The binder covers a surface of the sulfurtransferase TusD from Sodalis glossinidius where helices meet neighbouring strands and loops, and where nonpolar side chains lie among polar and charged ones. All structures and binding effects here are model predictions, and experiments might show otherwise.

The target sequence is: MSLDYCLMVTGPAYGNQRASSALQFARALLECGHRLGTVFFYQDGVHNANRLSAPAGDEVDLVRAWHELAQQHQVALHVCAAAALRRGVTDALQASLLKRSGENLQPGFELSGLGSLVQAALGCDRFIQF

The starting design, an antibody Fv, is: VH: QVQLVESGGGVVRPGRSLRLSCAASGFTISDSHMNWVRQAPGKGLEWVAYIVKGTGRKYYRDSVKGRFTISRDDSKNTLYLQMNSLRTEDTAVYYCARLDVSDDLSTPPTNGMDVWGLGTTVTVSS VL: DIVMTQSPLSLSVTPGEPASISCRSSQSLYGVLGEYALDWYLQKPGHSPQLLIYLVSNRFSGVPDRFSGSGSGTEYTLKISRVEAEDVGVYYCMQGLDRPRTFGQGTKLEIK

Folding the sequences together gives this model.
Amino acid sequence: MSLDYCLMVTGPAYGNQRASSALQFARALLECGHRLGTVFFYQDGVHNANRLSAPAGDEVDLVRAWHELAQQHQVALHVCAAAALRRGVTDALQASLLKRSGENLQPGFELSGLGSLVQAALGCDRFIQF
Amino acid sequence: QVQLVESGGGVVRPGRSLRLSCAASGFTISDSHMNWVRQAPGKGLEWVAYIVKGTGRKYYRDSVKGRFTISRDDSKNTLYLQMNSLRTEDTAVYYCARLDVSDDLSTPPTNGMDVWGLGTTVTVSS
Amino acid sequence: DIVMTQSPLSLSVTPGEPASISCRSSQSLYGVLGEYALDWYLQKPGHSPQLLIYLVSNRFSGVPDRFSGSGSGTEYTLKISRVEAEDVGVYYCMQGLDRPRTFGQGTKLEIK
Repeated sequence: MSLDYCLMVTGPAYGNQRASSALQFARALLECGHRLGTVFFYQDGVHNANRLSAPAGDEVDLVRAWHELAQQHQVALHVCAAAALRRGVTDALQASLLKRSGENLQPGFELSGLGSLVQAALGCDRFIQF
Repeated sequence: QVQLVESGGGVVRPGRSLRLSCAASGFTISDSHMNWVRQAPGKGLEWVAYIVKGTGRKYYRDSVKGRFTISRDDSKNTLYLQMNSLRTEDTAVYYCARLDVSDDLSTPPTNGMDVWGLGTTVTVSS
Repeated sequence: DIVMTQSPLSLSVTPGEPASISCRSSQSLYGVLGEYALDWYLQKPGHSPQLLIYLVSNRFSGVPDRFSGSGSGTEYTLKISRVEAEDVGVYYCMQGLDRPRTFGQGTKLEIK
């Protein structure tokens, strides 16, 4: 039986294991034939979308891994705009509007409002927080 | 102007079937989560089912699961409730309702069943 | 299923006086937004329900500011600061946290 999943990631890319656990879970559910519609990055999870992250040579590049997952499986990667901007993660549009000198949102991620989290939760069979 | 109009109610005997319709105007029905909510005579509100915007995934309360089917026809902008194996406890006014969630940066986003139809009456009696 | 319990079930109010309706849930309604998933609806006599308050305290568009909501955890309150004749009807709380969505029993508001 195929189920639709939504994941919420509140843990940063590095510093604890919550985001890497979420990625492993995402890969596993897809291998089992389930669907993953949305991964929503909230709170410190917004750092998973920062393309300027530089992992150590022996660490997984989680930012790139999320982007690759989204490309391979058409997963929507939504990032809470308020949480991202407060933590220094932005796209070109918001950077320009706020008169910031650059952008760092990884391709494949989209800044979104909390309405998109509600929409994802309303439309999935399983909602899991990391 | 956003509007929902139900039809298809009537009087039927237990075990029979009815199909309710809910015609939407002023918005595209597949862009919203759509609900059926019923109200037995003299009683409160009871959620029955909803269909997810876009994907069309369907969810039901346990007492109707397997007997009722929610669906929509996007070409007719119409929501349906197919009710099979009707029981006397299914007697109620049936409302369709739109659940809207704002897609902006406001916190909290607007959220709720903001548009309701006028209702259609289903009576199941022997 | 999350059980929603309203009190009082009936309320008779002199015009211009305040009214207060309580709603208790069988479990916390803390949701994905970091808000509690509790909404209030009004059904006026002979009409379909209408949304008043969403997510505990947020007035829906067009709802007068004499309506206010509060609460957290398992206890929620709807207040009407000065009741008017148009406020007559049945008030329902509803939880939007889990499926099936469930309503309280309703509180009938009448004018004395």

Residues are numbered sequentially along each chain, not by an antibody scheme. Each trial builds on the best design so far and is compared with it.

In the first trial, heavy-chain K53Y is predicted to make binding weaker. The substitution replaces a flexible, positive side chain in CDR-H2 with an aromatic ring. Neither this variant nor the starting design can be placed reliably on the target, so no contact explains the difference.

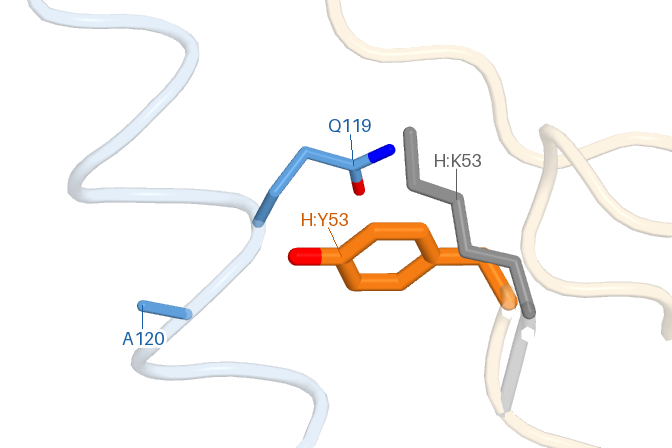
Heavy-chain K53Y, with the old side chain in gray, the new one in orange, and target Gln119 and Ala120 in blue. Throughout, dashed lines are the polar contacts of just the one model drawn; a bond that most other predictions lack is treated as absent in the text.

Following heavy-chain V101E, the target is expected to be bound less well than by the starting design. A small nonpolar residue in CDR-H3 becomes an acid, which would be costly to bury, but the binding geometry is too uncertain to confirm that reason.

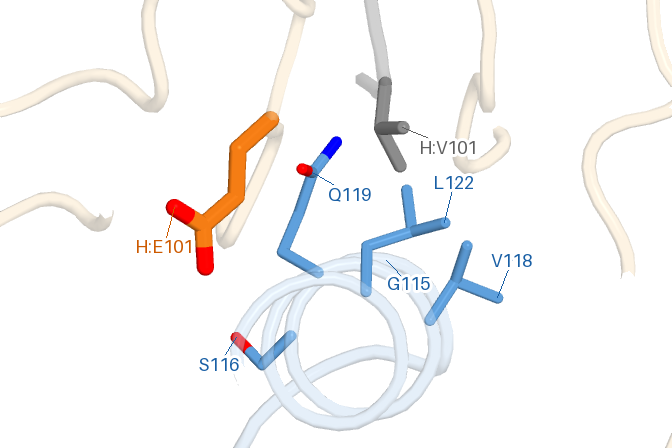
Heavy-chain V101E with target Gly115, Ser116, Val118, Gln119 and Leu122.

The heavy-chain N111Y variant, modelled with the target, is seemingly a weaker binder. It puts a bulky ring in place of a small amide in CDR-H3. Again there is no dependable arrangement from which to read a cause.

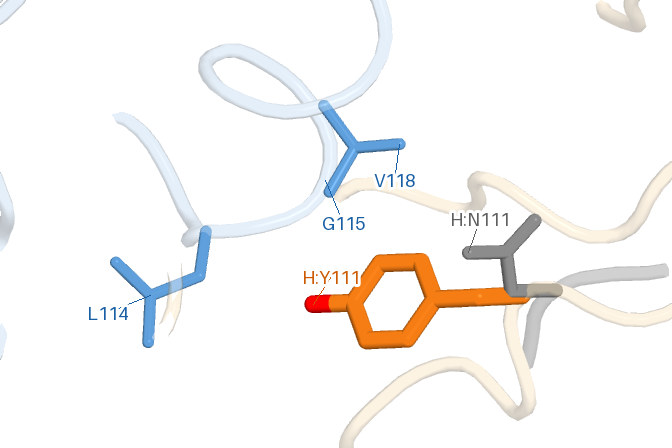
Heavy-chain N111Y with target Leu114, Gly115 and Val118.

Heavy-chain V52K/K53P makes predicted binding weaker. The pair shifts a positive charge one place along CDR-H2 and adds a proline, which restricts the backbone. The complex remains ill defined and the two effects cannot be separated. The starting design stays in place.

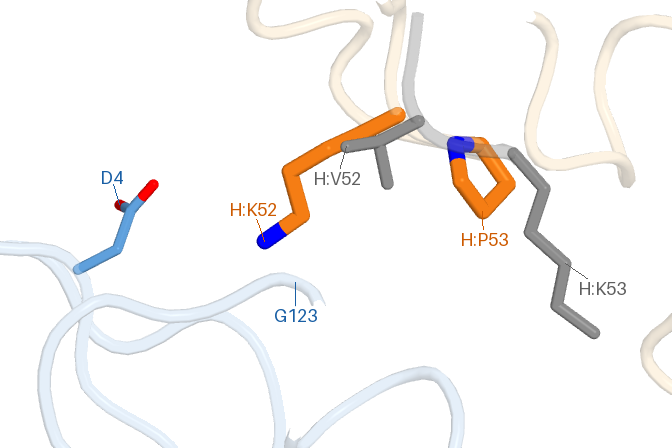
Heavy-chain V52K/K53P with target Asp4 and Gly123, the old binder laid onto the new pose.

Following heavy-chain R57K/S106F, the target is expected to be bound far better than by the starting design. The antibody now takes up a well-defined position. In CDR-H2, heavy-chain Lys57 forms salt bridges with target Asp4 and Asp125, although the like charge of target Arg35 is close. In CDR-H3, heavy-chain Phe106 rests against target Ala81, Ala82, Leu85 and Gln94, a mostly nonpolar helical patch that plausibly suits a ring better than a small hydroxyl. Neither substitution can be credited alone, and both are carried forward.

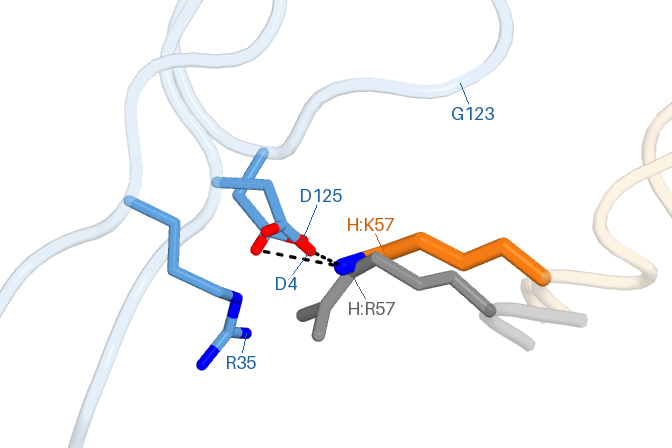
Heavy-chain R57K with target Asp4, Arg35, Gly123 and Asp125.

Modelled in complex with the target, the heavy-chain K53P/F106N variant appears to be a far weaker binder. Beforehand, heavy-chain Lys53 lies against target Gln119 and heavy-chain Phe106 covers the helical patch. Afterwards, the antibody has no reliable placement. Losing the ring is a plausible cause, since the designs with serine there are also poorly placed, but the proline may contribute too. The pair is dropped.

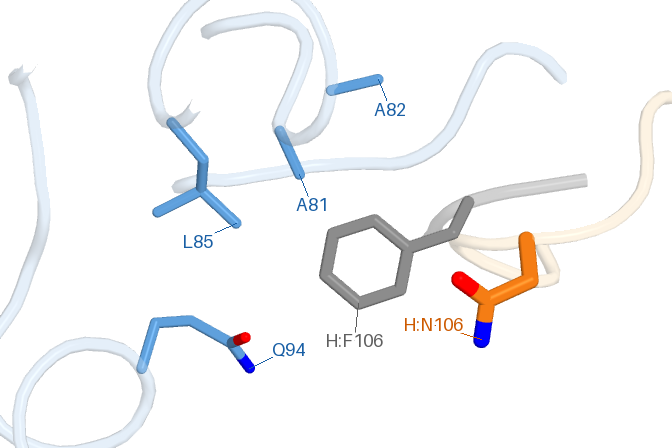
Heavy-chain F106N with target Ala81, Ala82, Leu85 and Gln94.

Heavy-chain Y59L makes computed binding weaker. This CDR-H2 tyrosine touches target Gly123 and hydrogen bonds to target Asp125 and to the target backbone at Gly123 and Cys124. Leucine, shorter and without a hydroxyl, keeps no lasting contact. Heavy-chain Tyr50 and Leu99 also lose hold of target Leu122. New contacts from heavy-chain Asp103 to target Gly113 and Ser116 apparently do not compensate, and the tyrosine stays.

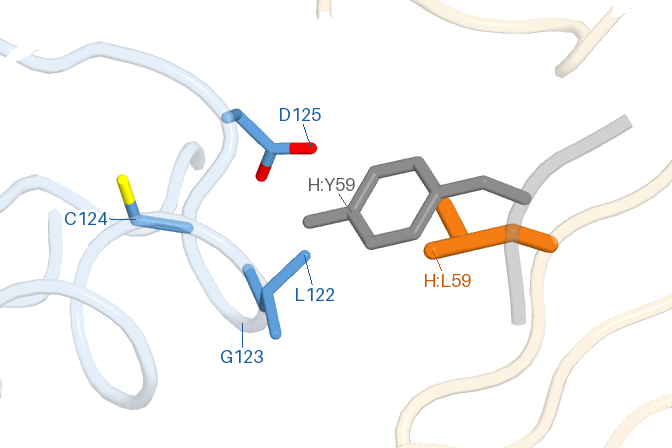
Heavy-chain Y59L with target Leu122, Gly123, Cys124 and Asp125.

With heavy-chain K57N/light-chain V32W, the target is predicted to be bound less well than by the best design so far. Heavy-chain Asn57 trades the lysine's salt bridges for hydrogen bonds to target Asp4 and the backbone of target Gly123. In CDR-L1, light-chain Trp32 keeps the valine's contacts with target Leu117 and Phe127 and also reaches target Val118 and Ala121, while heavy-chain Tyr50 and Tyr59 lose some packing. The lost charge pairing may outweigh the wider nonpolar contact, or the large ring may shift the fit. Neither substitution is tested alone, and neither is kept.

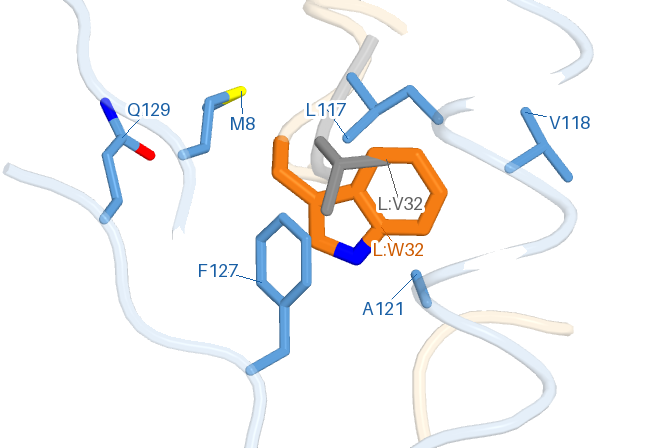
Light-chain V32W with target Leu117, Val118, Ala121 and Phe127 among its neighbours.

The light-chain G34Y variant, as modelled, seems a slightly stronger binder. Glycine at this CDR-L1 position makes no consistent contact, whereas tyrosine lies against target Met8, Tyr42 and Gln43 and hydrogen bonds to target Gln129. The small gain probably comes from extending the interface across the target's strands. The substitution is carried forward.

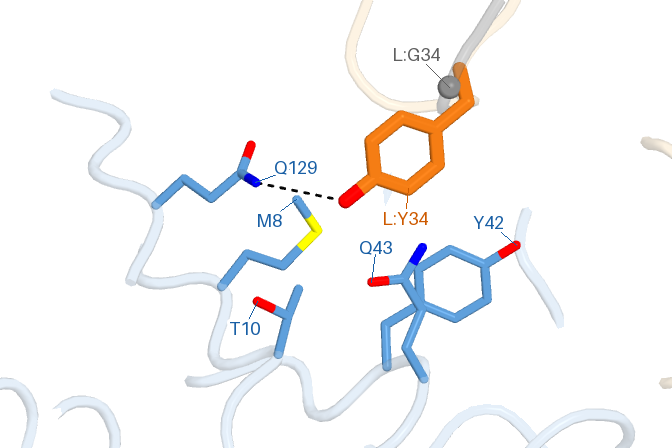
Light-chain G34Y with target Met8, Thr10, Tyr42, Gln43 and Gln129.

Heavy-chain N111Q makes predicted binding slightly stronger. It keeps the amide in CDR-H3 and lengthens the side chain by a methylene group. Both residues only graze target Val118, so the contacts do not explain the gain. The glutamine joins the best design so far.

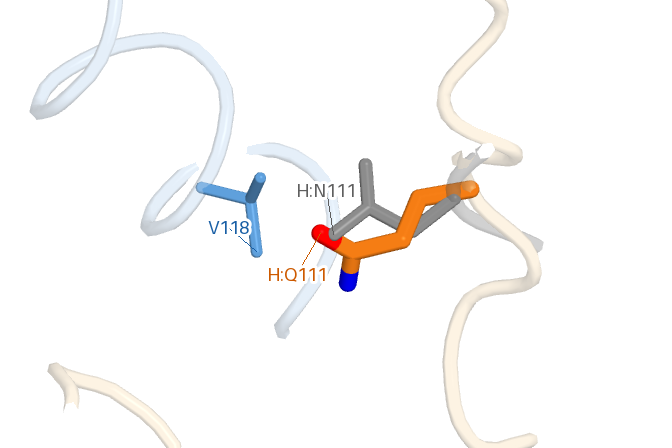
Heavy-chain N111Q with target Val118.

Following light-chain Y34L, the target is expected to be bound about as well as before. Leucine still meets target Tyr42 and Gln43 and touches target Met8, but gives up the hydrogen bond to target Gln129. Elsewhere, light-chain Val32 gains contact with target Val118, and heavy-chain Lys57 loses its packing against target Asp4. The tie suggests that covering this patch matters more than the hydrogen bond. Tyrosine is retained.

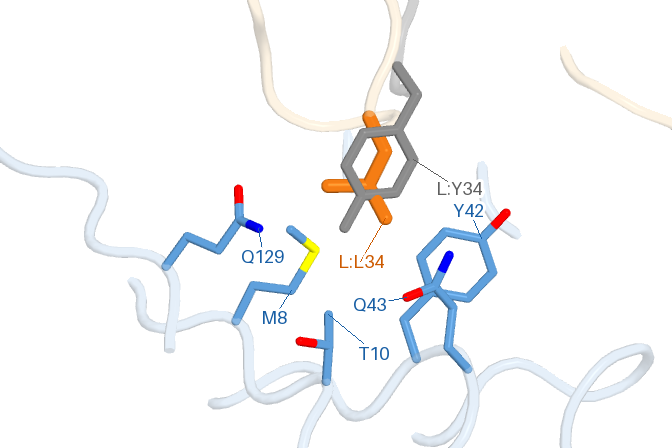
Light-chain Y34L with target Met8, Thr10, Tyr42, Gln43 and Gln129.

In the modelled complex, the heavy-chain H33F variant is seemingly a stronger binder. The CDR-H1 histidine contacts target Leu122, and phenylalanine spans both that residue and target Gln119. A larger, less polar ring is likely a better partner for the leucine. In addition, heavy-chain Tyr59 gains a hydrogen bond to the backbone of target Asp125, and heavy-chain Asp103 settles against target Ser116. The substitution is carried forward.

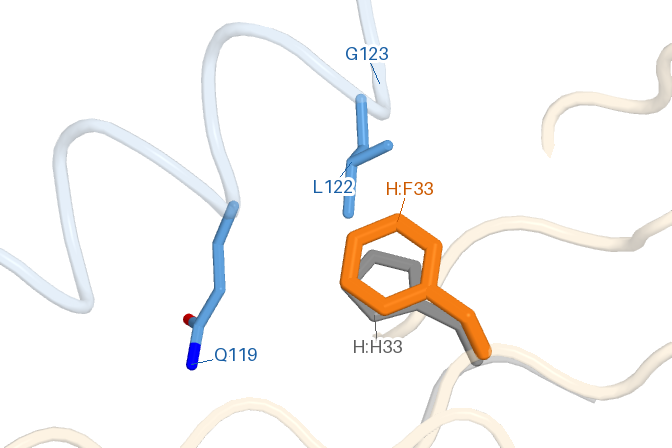
Heavy-chain H33F with target Gln119, Leu122 and Gly123.

Heavy-chain L105Q makes essentially no difference to predicted binding. Either side chain at this CDR-H3 position lies against target Ala81 and Ser112, and glutamine adds a hydrogen bond to the backbone of target Leu111. That bond may only repay the cost of taking an amide out of water. Leucine stays.

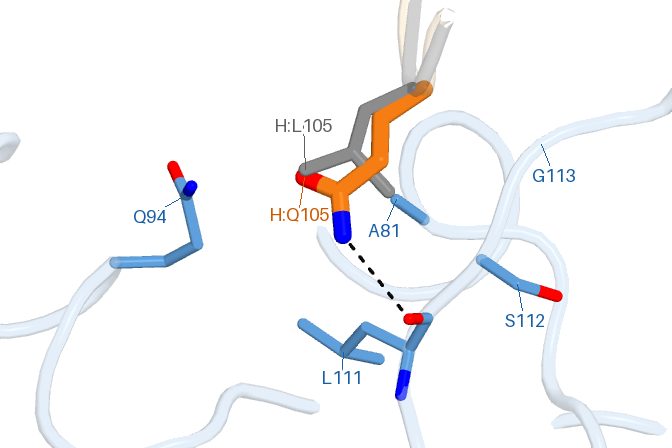
Heavy-chain L105Q with target Ala81, Gln94, Leu111, Ser112 and Gly113.

Following heavy-chain L105Q/light-chain Y34N, the target is expected to be bound less well than by the best design so far. Heavy-chain Gln105 behaves as in the previous trial. Light-chain Asn34 merely brushes target Tyr42 and Gln43 and lacks the tyrosine's hydrogen bond to target Gln129. Heavy-chain Lys57 and Asp103 also lose packing. Since the heavy-chain substitution is neutral alone, the asparagine is the likely cause, perhaps being too small and polar for a patch that tyrosine and leucine both cover. The pair is not kept.

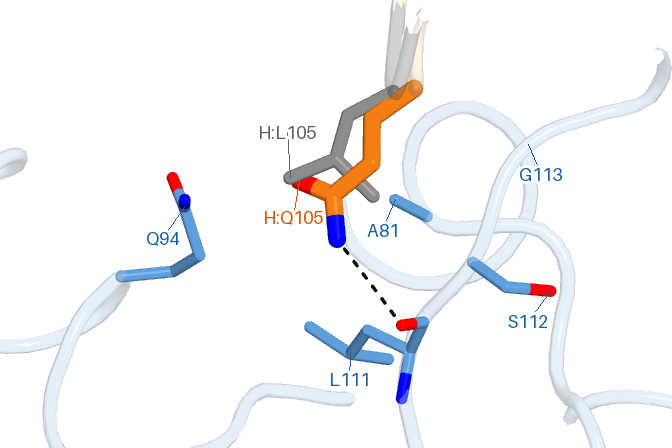
Heavy-chain L105Q in the paired variant, with target Ala81, Gln94, Leu111, Ser112 and Gly113.

The heavy-chain D103R variant, modelled with the target, appears to be a weaker binder. The CDR-H3 aspartate sits against target Gly115 and Ser116, hydrogen bonding to that serine's backbone and side chain. Arginine bonds to target Ser116 and Gln119 but loses the backbone interaction. Contacts with target Gln43, Gln94 and Leu117 also drop away, though light-chain Val32 gains target Ala121. A short acid probably suits this spot near the start of a helix, where backbone amides tend to favor negative charge. Aspartate is retained.

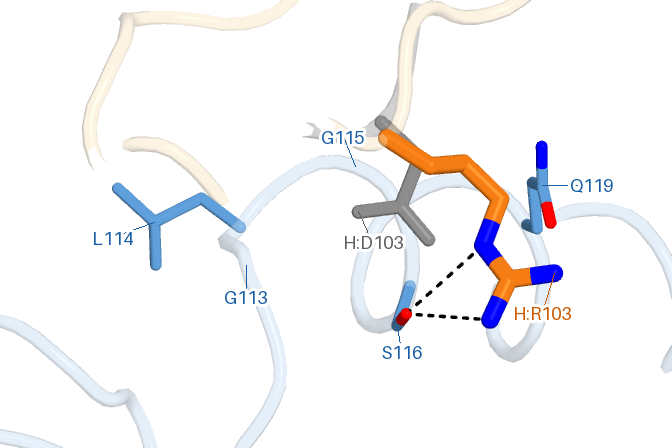
Heavy-chain D103R with target Gly113, Leu114, Gly115, Ser116 and Gln119.

The best design overall carries heavy-chain H33F/R57K/S106F/N111Q and light-chain G34Y. It is predicted to bind far better than the starting design, through a confidently modelled interface.

Its sequence is: VH: QVQLVESGGGVVRPGRSLRLSCAASGFTISDSFMNWVRQAPGKGLEWVAYIVKGTGKKYYRDSVKGRFTISRDDSKNTLYLQMNSLRTEDTAVYYCARLDVSDDLFTPPTQGMDVWGLGTTVTVSS VL: DIVMTQSPLSLSVTPGEPASISCRSSQSLYGVLYEYALDWYLQKPGHSPQLLIYLVSNRFSGVPDRFSGSGSGTEYTLKISRVEAEDVGVYYCMQGLDRPRTFGQGTKLEIK

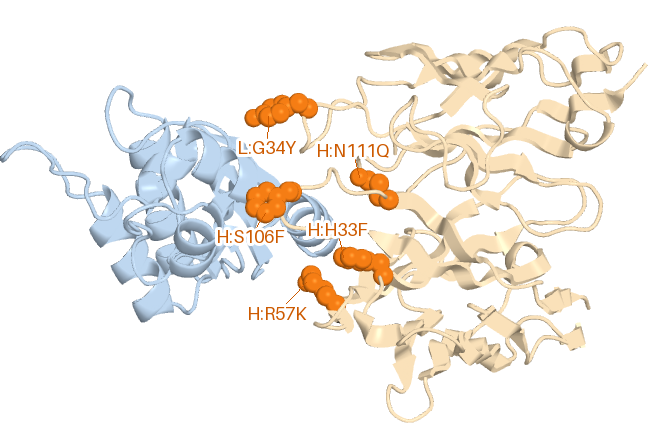
The whole final complex, with the target in pale blue, the binder in pale orange, and side chains that differ from the start as orange spheres.

Against this target, the predictions most favor lysine at heavy-chain 57, facing target Asp4 and Asp125, together with phenylalanine at heavy-chain 106, on the patch around target Leu85. They also favor phenylalanine at heavy-chain 33 against target Leu122, a hydrogen-bonding tyrosine at heavy-chain 59 beside target Cys124 and Asp125, and a short acid at heavy-chain 103 against target Ser116. Light-chain 34 does best with a sizeable nonpolar surface, from either tyrosine or leucine. Heavy-chain 105 accepts leucine or glutamine, and glutamine has a slight, unexplained edge at heavy-chain 111.

Around these positions, the model places heavy-chain Val101 and Pro109 and light-chain Val32 and Leu33 as nonpolar cover for the target helix that begins at Leu114. Heavy-chain Lys53 hydrogen bonds to target Gln119, and heavy-chain Tyr50 and light-chain Arg99 to the backbone of target Leu122.

The predictions argue against leucine at heavy-chain 59, arginine at heavy-chain 103 and, probably, asparagine at light-chain 34. Heavy-chain K53Y, V101E and N111Y are disfavored too, though only tested in the poorly placed starting design. Heavy-chain V52K, K53P, K57N and F106N and light-chain V32W appear only in pairs predicted to weaken binding, so they call for caution while their separate effects remain unknown.